The binder covers a mostly helical face of a RelE/ParE family toxin from a Hyphobacterium type II toxin-antitoxin system, where a hydrophobic patch lies beside a run of acidic and amide side chains. The structures and binding outcomes described here are all computed predictions, with no measured affinities behind them.

Target sequence: MPKVEYSERARANIKDIGRYTILNWGAQQADKYVGELLQRIEQAMEWPEGAPEIMIGDDIVRKLIIAHHVVYYSIEADRVLIRAILHFSQLPDRLRE

Starting nanobody (VHH): QVQLVESGGGLVQPGGSLRLSCAASGFTFRIKAMGWYRQAPGKQRELVARFISEIFPVYADSVKGRFTISGDNAKNTVYLQMNSLKPEDTAVYYCNAERYLRGIVGGYIDYWGQGTQVTVSS

A model of the two together, with the target as the first chain:
């Protein structure tokens, strides 16, 4: 199984999702939602080649839709890198930041 | 298999600080979260802090602002920095790790350390 790693942008996205959920529904819901989101991402990465490659800006990535978020990732030699986790309203023109 | 070894407990004065460590080994699967629970004599075990995939921290209200959970990017060790300790923080502190159950969203298995005693005595 390839190692799943999160970029700095993806880590910030997860923190934002968690903070938003705390503000609206409390810490227990944030724990549940963030935990289940990450679980579904990592289970999907057991078959990371299941999604076709797409172009976003200068980057070639793959995407996965979970609940109300799009997860952008790339397959690298020794890992699967989660590049961003964005709400549908935040879909990017590029992934570098 | 998974082994969790806590360290850093001890006796400290009110207002003092301690740093707990939990070294984890034997991970051959994805870990959902690591964190700390505590149990005082005659009380139920309660959450102190959790670190979801070493990215998103969750704290109990009673420790927010005083305790900080952190971890190594290699994901082998989680820490709990405990500042401004109060007698009410006296408890056995347990490291916990949760792993995802394959194919069951929201399903997980817990792993527990042996516990480390923290005593805050005036």
């Amino acid at each position: 199984m390839p190692k799943v790693e999160y970029s700095e942008r993806a880590r910030a996205n997860i923190k934002d999702i968690g903070r938003y959920t705390i503000l609206n529904w409390g810490a227990q819901q944030a724990d549940k939602y963030v935990g289940e989101l990450l679980q579904r991402i990592e289970q999907a990465m057991e078959w990371p080649e299941g999604a076709p490659e797409i172009m976003i800006g200068d980057d070639i990535v793959r995407k996965l839709i979970i609940a109300h978020h799009v997860v952008y990732y790339s397959i690298e030699a020794d890992r699967v890198l989660i590049r961003a986790i964005l709400h549908f309203s935040q879909l990017p023109d590029r992934l570098r930041e | 298999q998974v082994q969790l070894v806590e360290s850093g407990g001890g006796l400290v004065q009110p207002g003092g600080s301690l740093r707990l460590s939990c070294a984890a080994s034997g991970f051959t699967f994805r870990i959902k979260a690591m964190g700390w629970y505590r149990q005082a004599p005659g009380k139920q075990r309660e959450l102190v802090a959790r670190f979801i995939s070493e990215i998103f921290p969750v704290y109990a209200d009673s420790v927010k602002g005083r305790f900080t959970i952190s971890g190594d990017n290699a994901k082998n060790t989680v820490y709990l920095q405990m500042n401004s300790l109060k007698p009410e923080d006296t408890a056995v502190y347990y490291c916990n790790a949760e792993r995802y159950l394959r194919g069951i969203v929201g399903g997980y298995i817990d792993y527990w350390g042996q516990g480390t005693q923290v005593t805050v005595s005036s």

Numbering is sequential along each chain and follows no antibody scheme. In the starting model, CDR2 sets Ile52, Ile55 and Phe56 on the patch around the target's Ile14 and Val34, while CDR3 lies across the target's Gln39. The binder's Arg30, Arg50 and Arg102 form salt bridges with the target's Glu42, Asp31 and Glu46, respectively. Each round edits the template, meaning the best binder design so far.

## Round 1: CDR1 and CDR3

Arg30Ser, Lys32Tyr and Ile104Tyr together are predicted to be very damaging. Serine cannot keep Arg30's salt bridge to the target's Glu42, and a ring at 32 may crowd the target's Gly35, where the lysine rests. The variant has no reliable pose, so these are only inferences.

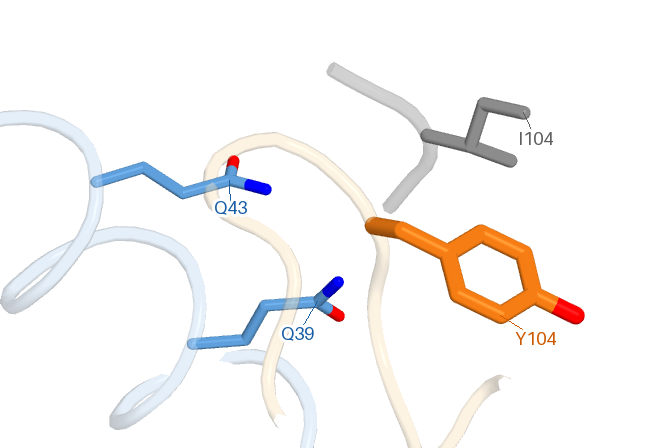
Ile104Tyr overlaid on the template's pose near Gln39 and Gln43, with the old side chain gray, the new one orange and target residues blue. In every panel, a dashed line is a polar contact in that particular model; only those that persist from model to model count as bonds in the text.

## Round 2: Positions 52, 56 and 100

With Ile52Leu, Phe56Ile and Tyr100Phe, the design is expected to be a weaker binder. The template's Phe56 spreads across the target's Lys15, Gly18, Ile22, Ala30 and Val34, a surface isoleucine probably cannot fill, and Tyr100 hydrogen-bonds to the backbone of target Gly35. The new pose is too uncertain to show which change matters.

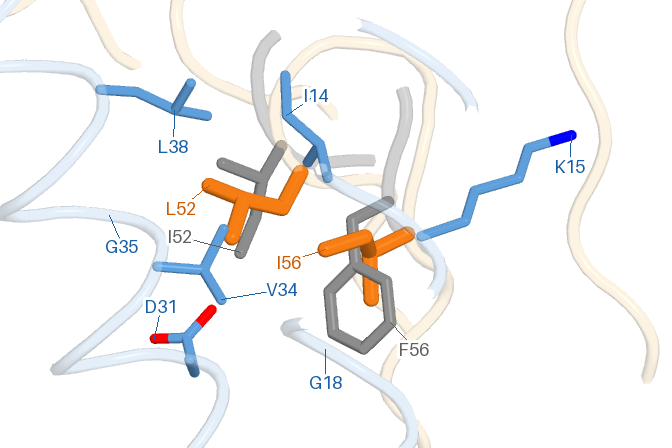
Phe56Ile and Ile52Leu beside the target's Lys15, Gly18 and Val34.

## Round 3: Positions 56 and 105

Phe56Tyr with Val105Ala is predicted to be severely damaging. No dependable pose emerges, but tyrosine may push a hydroxyl into a largely nonpolar site, while alanine shortens a side chain that leans on the target's Glu36 and Arg40.

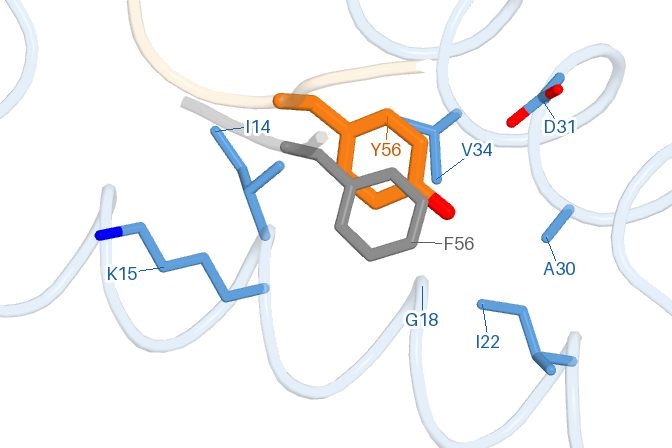
Phe56Tyr among the target's Gly18, Ile22, Ala30 and Val34.

## Round 4: Positions 104 and 107

Ile104Asn and Gly107Leu are predicted to be tolerated, with no real gain, so the template stays. Residue 104 still bonds to the target's Gln39 through its backbone, which may be why the swap matters little. Leu107, like the glycine, only grazes that glutamine.

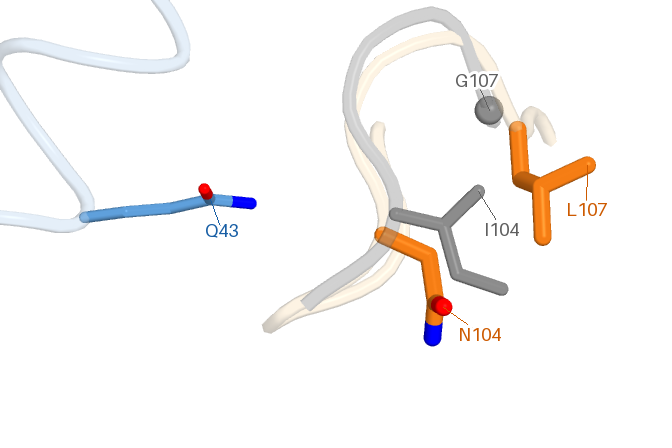
Ile104Asn and Gly107Leu near the target's Gln43.

## Round 5: Along CDR3

Combining Arg102Trp, Gly103Glu and Gly107Pro is expected to give a much weaker binder. Tryptophan removes the charge paired with the target's Glu46, glutamate adds an acid near an acidic surface, and proline restricts the loop. Any of these could contribute, and the variant cannot be placed with confidence.

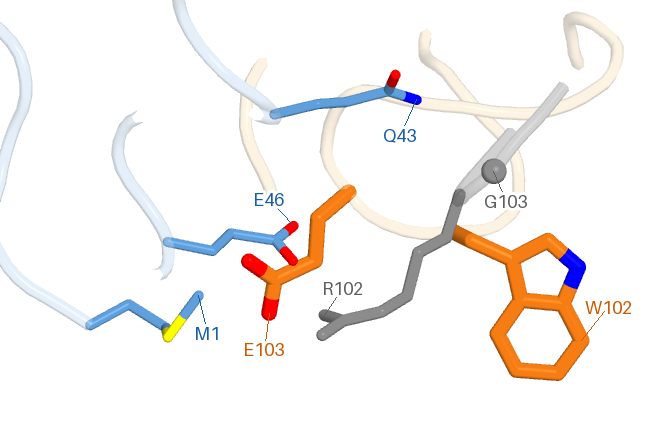
Arg102Trp and Gly103Glu overlaid on the template's pose by the target's Met1, Gln43 and Glu46.

## Round 6: Along CDR2

Ile52Tyr, Ser53Asn and Ile55Tyr are predicted to be highly damaging as a set. In the template, Ile52 sits against the target's Asp31 and Val34, and Ile55 nestles among its Tyr6, Arg11, Ile14 and Lys15. Two rings may be too bulky here, though there is no trustworthy pose to confirm it.

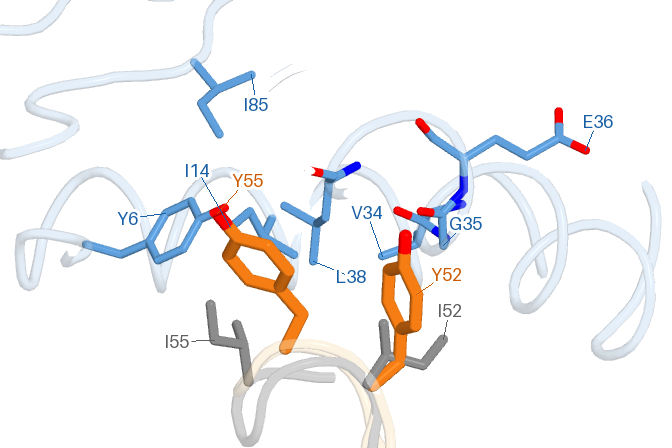
Ile55Tyr and Ile52Tyr overlaid on the template's pose by the target's Tyr6, Ile14 and Val34.

## Round 7: Positions 55 and 103

The Ile55Leu and Gly103Ser variant is expected to be a weaker binder. Its placement is uncertain. Leucine's different branching may fit less well against the target's Tyr6 and Ile14, or the loop may need glycine's flexibility at 103, which hardly meets the target.

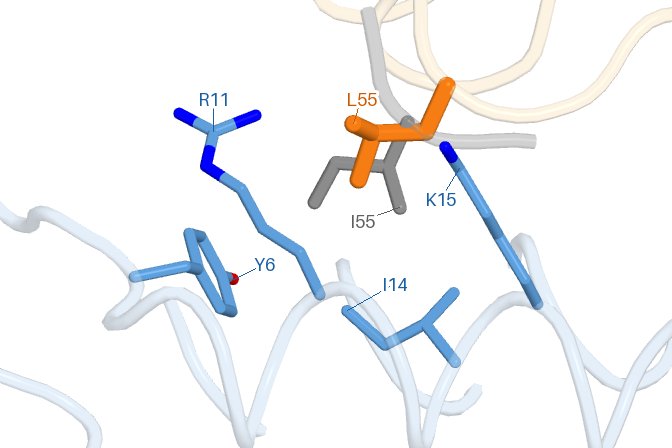
Ile55Leu among the target's Tyr6, Arg11, Ile14 and Lys15.

## Round 8: Positions 50, 100 and 107

Together, Arg50Gln, Tyr100Met and Gly107Ala are predicted to be very damaging. Neutral glutamine cannot form a salt bridge with the target's Asp31, and methionine gives up the ring lying on the target's Gly35 and Gln39. Both are plausible costs, but the model settles on no clear pose.

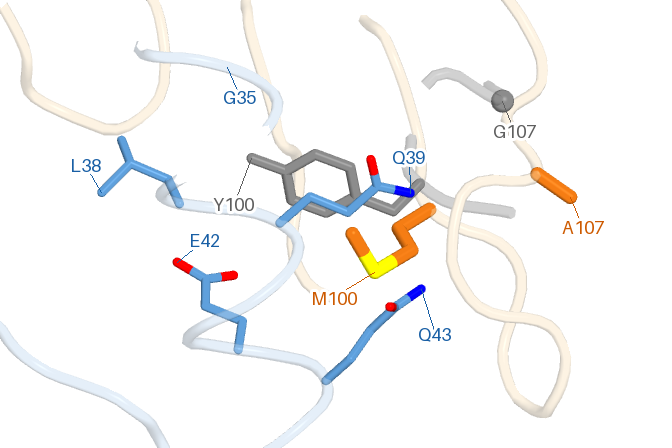
Tyr100Met and Gly107Ala overlaid on the template's pose by the target's Gly35, Gln39 and Glu42.

## Round 9: Positions 32, 102 and 107

Lys32Thr, Arg102Tyr and Gly107Tyr yield what is expected to be a far weaker binder. As in round 5, the arginine paired with the target's Glu46 disappears along with the glycine at 107. With no credible pose, lost charge and altered loop shape both remain possible causes.

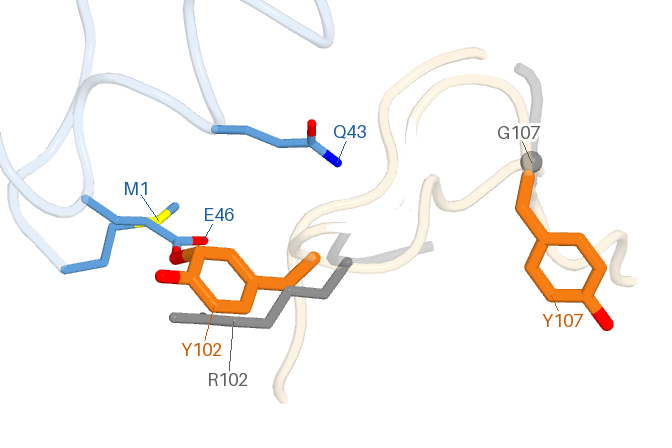
Arg102Tyr and Gly107Tyr near the target's Met1, Gln43 and Glu46.

## Round 10: Position 32

Lys32Arg alone is predicted to be tolerated, making no real difference, and the starting design remains the template. Lysine rests on the target's Gly35, whereas arginine only brushes that residue, Asp31 and Glu36. The binder's Leu101 loses its backbone hydrogen bond to target Gln39 at no apparent cost.

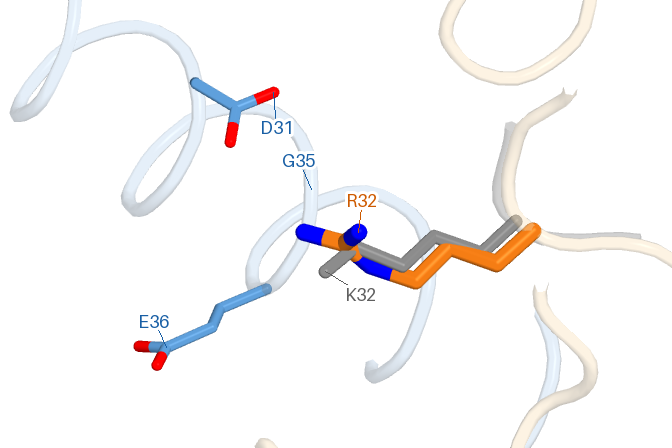
Lys32Arg beside the target's Asp31, Gly35 and Glu36.

## Round 11: Positions 52 and 53

Ile52Leu with Ser53Asn is predicted to be advantageous, and the variant becomes the template. Leu52 keeps contact with the target's Val34 but leaves Asp31. Where serine scarcely reaches, the longer Asn53 lies against the target's Leu38 and hydrogen-bonds to its Glu42. Elsewhere, the binder's Arg30 gains a bond to the backbone of target Val4, while CDR3 gives up bonds to target Gly35 and Gln39.

Asparagine's reach is an appealing explanation, but neither edit is tested alone. Both appear in earlier unfavorable combinations, so a poor combination need not condemn each member.

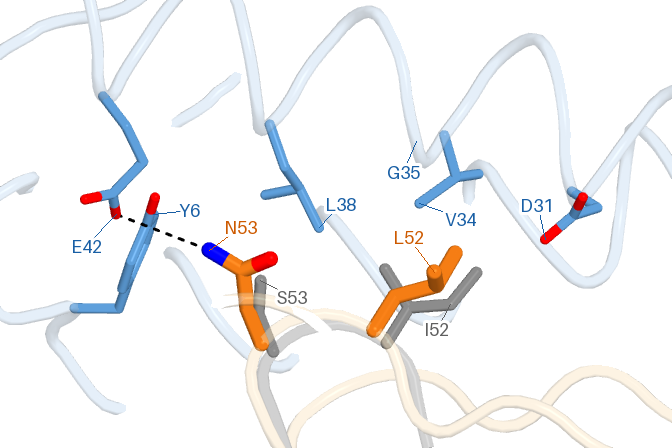
Ile52Leu and Ser53Asn by the target's Tyr6, Val34, Leu38 and Glu42.

## Round 12: Positions 32, 101 and 104

Adding Lys32Arg, Leu101Ile and Ile104Thr is expected to make a stronger binder, and all three carry forward. Lys32 has no steady contact in the template, but arginine hydrogen-bonds to the target's Gln39. Residues 101 and 104 lose backbone bonds to target Gln43, while Asn53 gains a bond to target Tyr6. Since Lys32Arg is neutral in round 10, any benefit from it probably depends on the other edits.

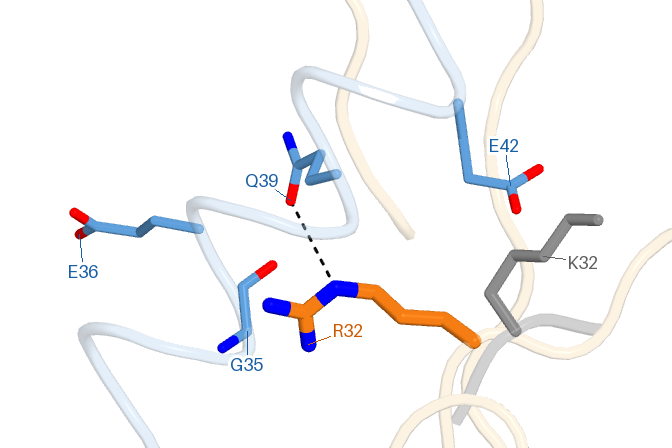
Lys32Arg near the target's Gly35, Glu36, Gln39 and Glu42.

## Round 13: Positions 52, 54 and 104

Leu52Ile, Glu54Gly and Thr104Val are predicted to be damaging and are dropped. Ile52 regains the target's Asp31, Gly54 keeps the backbone bond to target Arg11, and Val104 makes one to target Gln39. However, the binder's Arg32 and Asn53 lose their bonds to target Gln39 and Tyr6, which may outweigh the gains, including Arg102's renewed salt bridge to target Glu46.

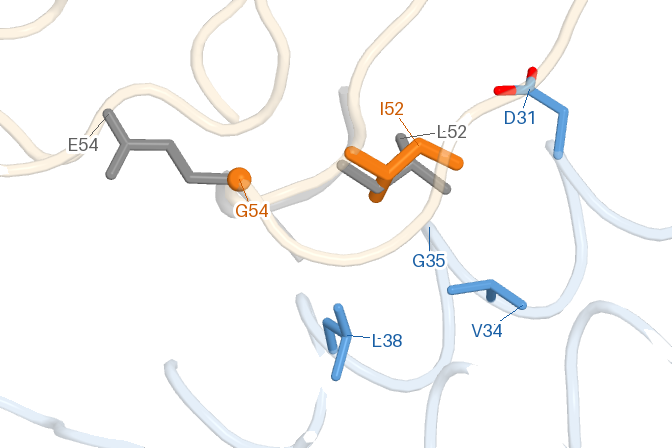
Leu52Ile and Glu54Gly with the target's Asp31, Val34 and Leu38.

## Round 14: Position 105

Val105Ser is predicted to be advantageous and joins the template. Valine's backbone hydrogen-bonds to the target's Gln43, whereas serine merely skims that residue, so these contacts do not explain the gain. A small polar side chain may simply suit this part of the loop.

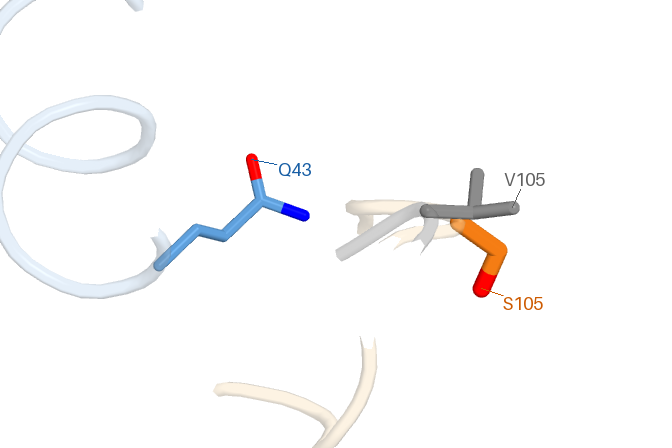
Val105Ser beside the target's Gln43.

## Round 15: Position 100

With Tyr100Arg, the design is expected to be a much weaker binder. Tyrosine lies against the target's Gln39 and Glu42; arginine keeps Glu42 and gains a salt bridge to Glu46. Meanwhile the binder's Arg32 and Asn53 lose the same bonds as in round 13, and Arg30 stops packing against target Val4. The ring seems to support an arrangement worth more than an extra charge pair.

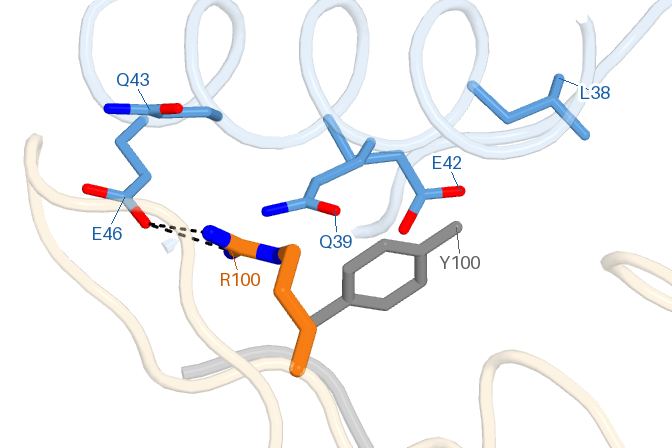
Tyr100Arg among the target's Gln39, Glu42 and Glu46.

## Round 16: Positions 32 and 50

Arg32His with Arg50Lys is predicted to be severely damaging. The template's Arg32 bonds to the target's Gly35 backbone and Gln39, and Arg50 pairs with target Asp31. Both replacements are shorter and lack the guanidinium group, a likely handicap, although no convincing pose is available to check.

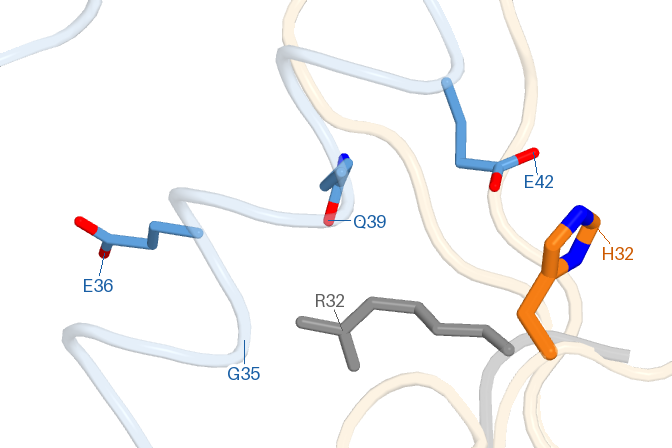
Arg32His overlaid on the template's pose by the target's Gly35 and Gln39.

## What the predictions favor

The best design comes from round 14 and is expected to be a much stronger binder than the start, with a confidently modelled interface. It carries Lys32Arg, Ile52Leu, Ser53Asn, Leu101Ile, Ile104Thr and Val105Ser.

Final sequence: QVQLVESGGGLVQPGGSLRLSCAASGFTFRIRAMGWYRQAPGKQRELVARFLNEIFPVYADSVKGRFTISGDNAKNTVYLQMNSLKPEDTAVYYCNAERYIRGTSGGYIDYWGQGTQVTVSS

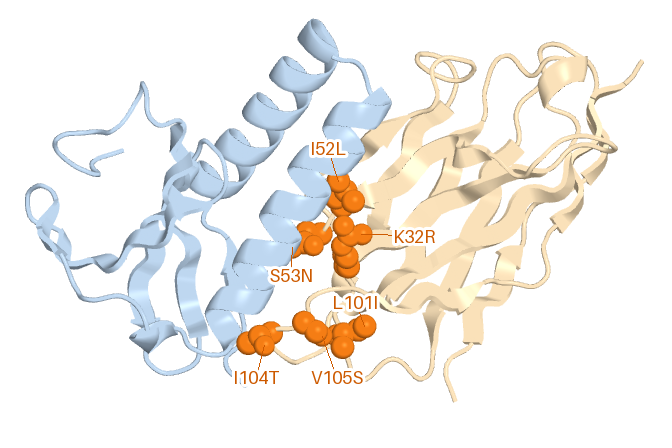
The final complex, with the target pale blue, the binder pale orange and side chains that differ from the start as orange spheres.

The predictions favor closely fitted hydrophobic residues in CDR2: Leu52 on the target's Val34, Ile55 against its Tyr6 and Ile14, and Phe56 over its Gly18, Ile22 and Ala30. Beside them, Asn53 supplies an amide that bonds to the target's Tyr6 and Glu42. Arginines at binder positions 30, 32 and 50 reach the target's Glu42, Gln39 and Asp31, respectively. In CDR3, single edits support tyrosine over arginine at 100 and serine over valine at 105.

The predictions disfavor tyrosines at 52 and 55, replacing Ile55 or Phe56, and removing the arginines at 30, 50 or 102, although those warnings all rest on combined edits. They also argue against gaining a salt bridge at the expense of the surrounding packing and hydrogen bonds.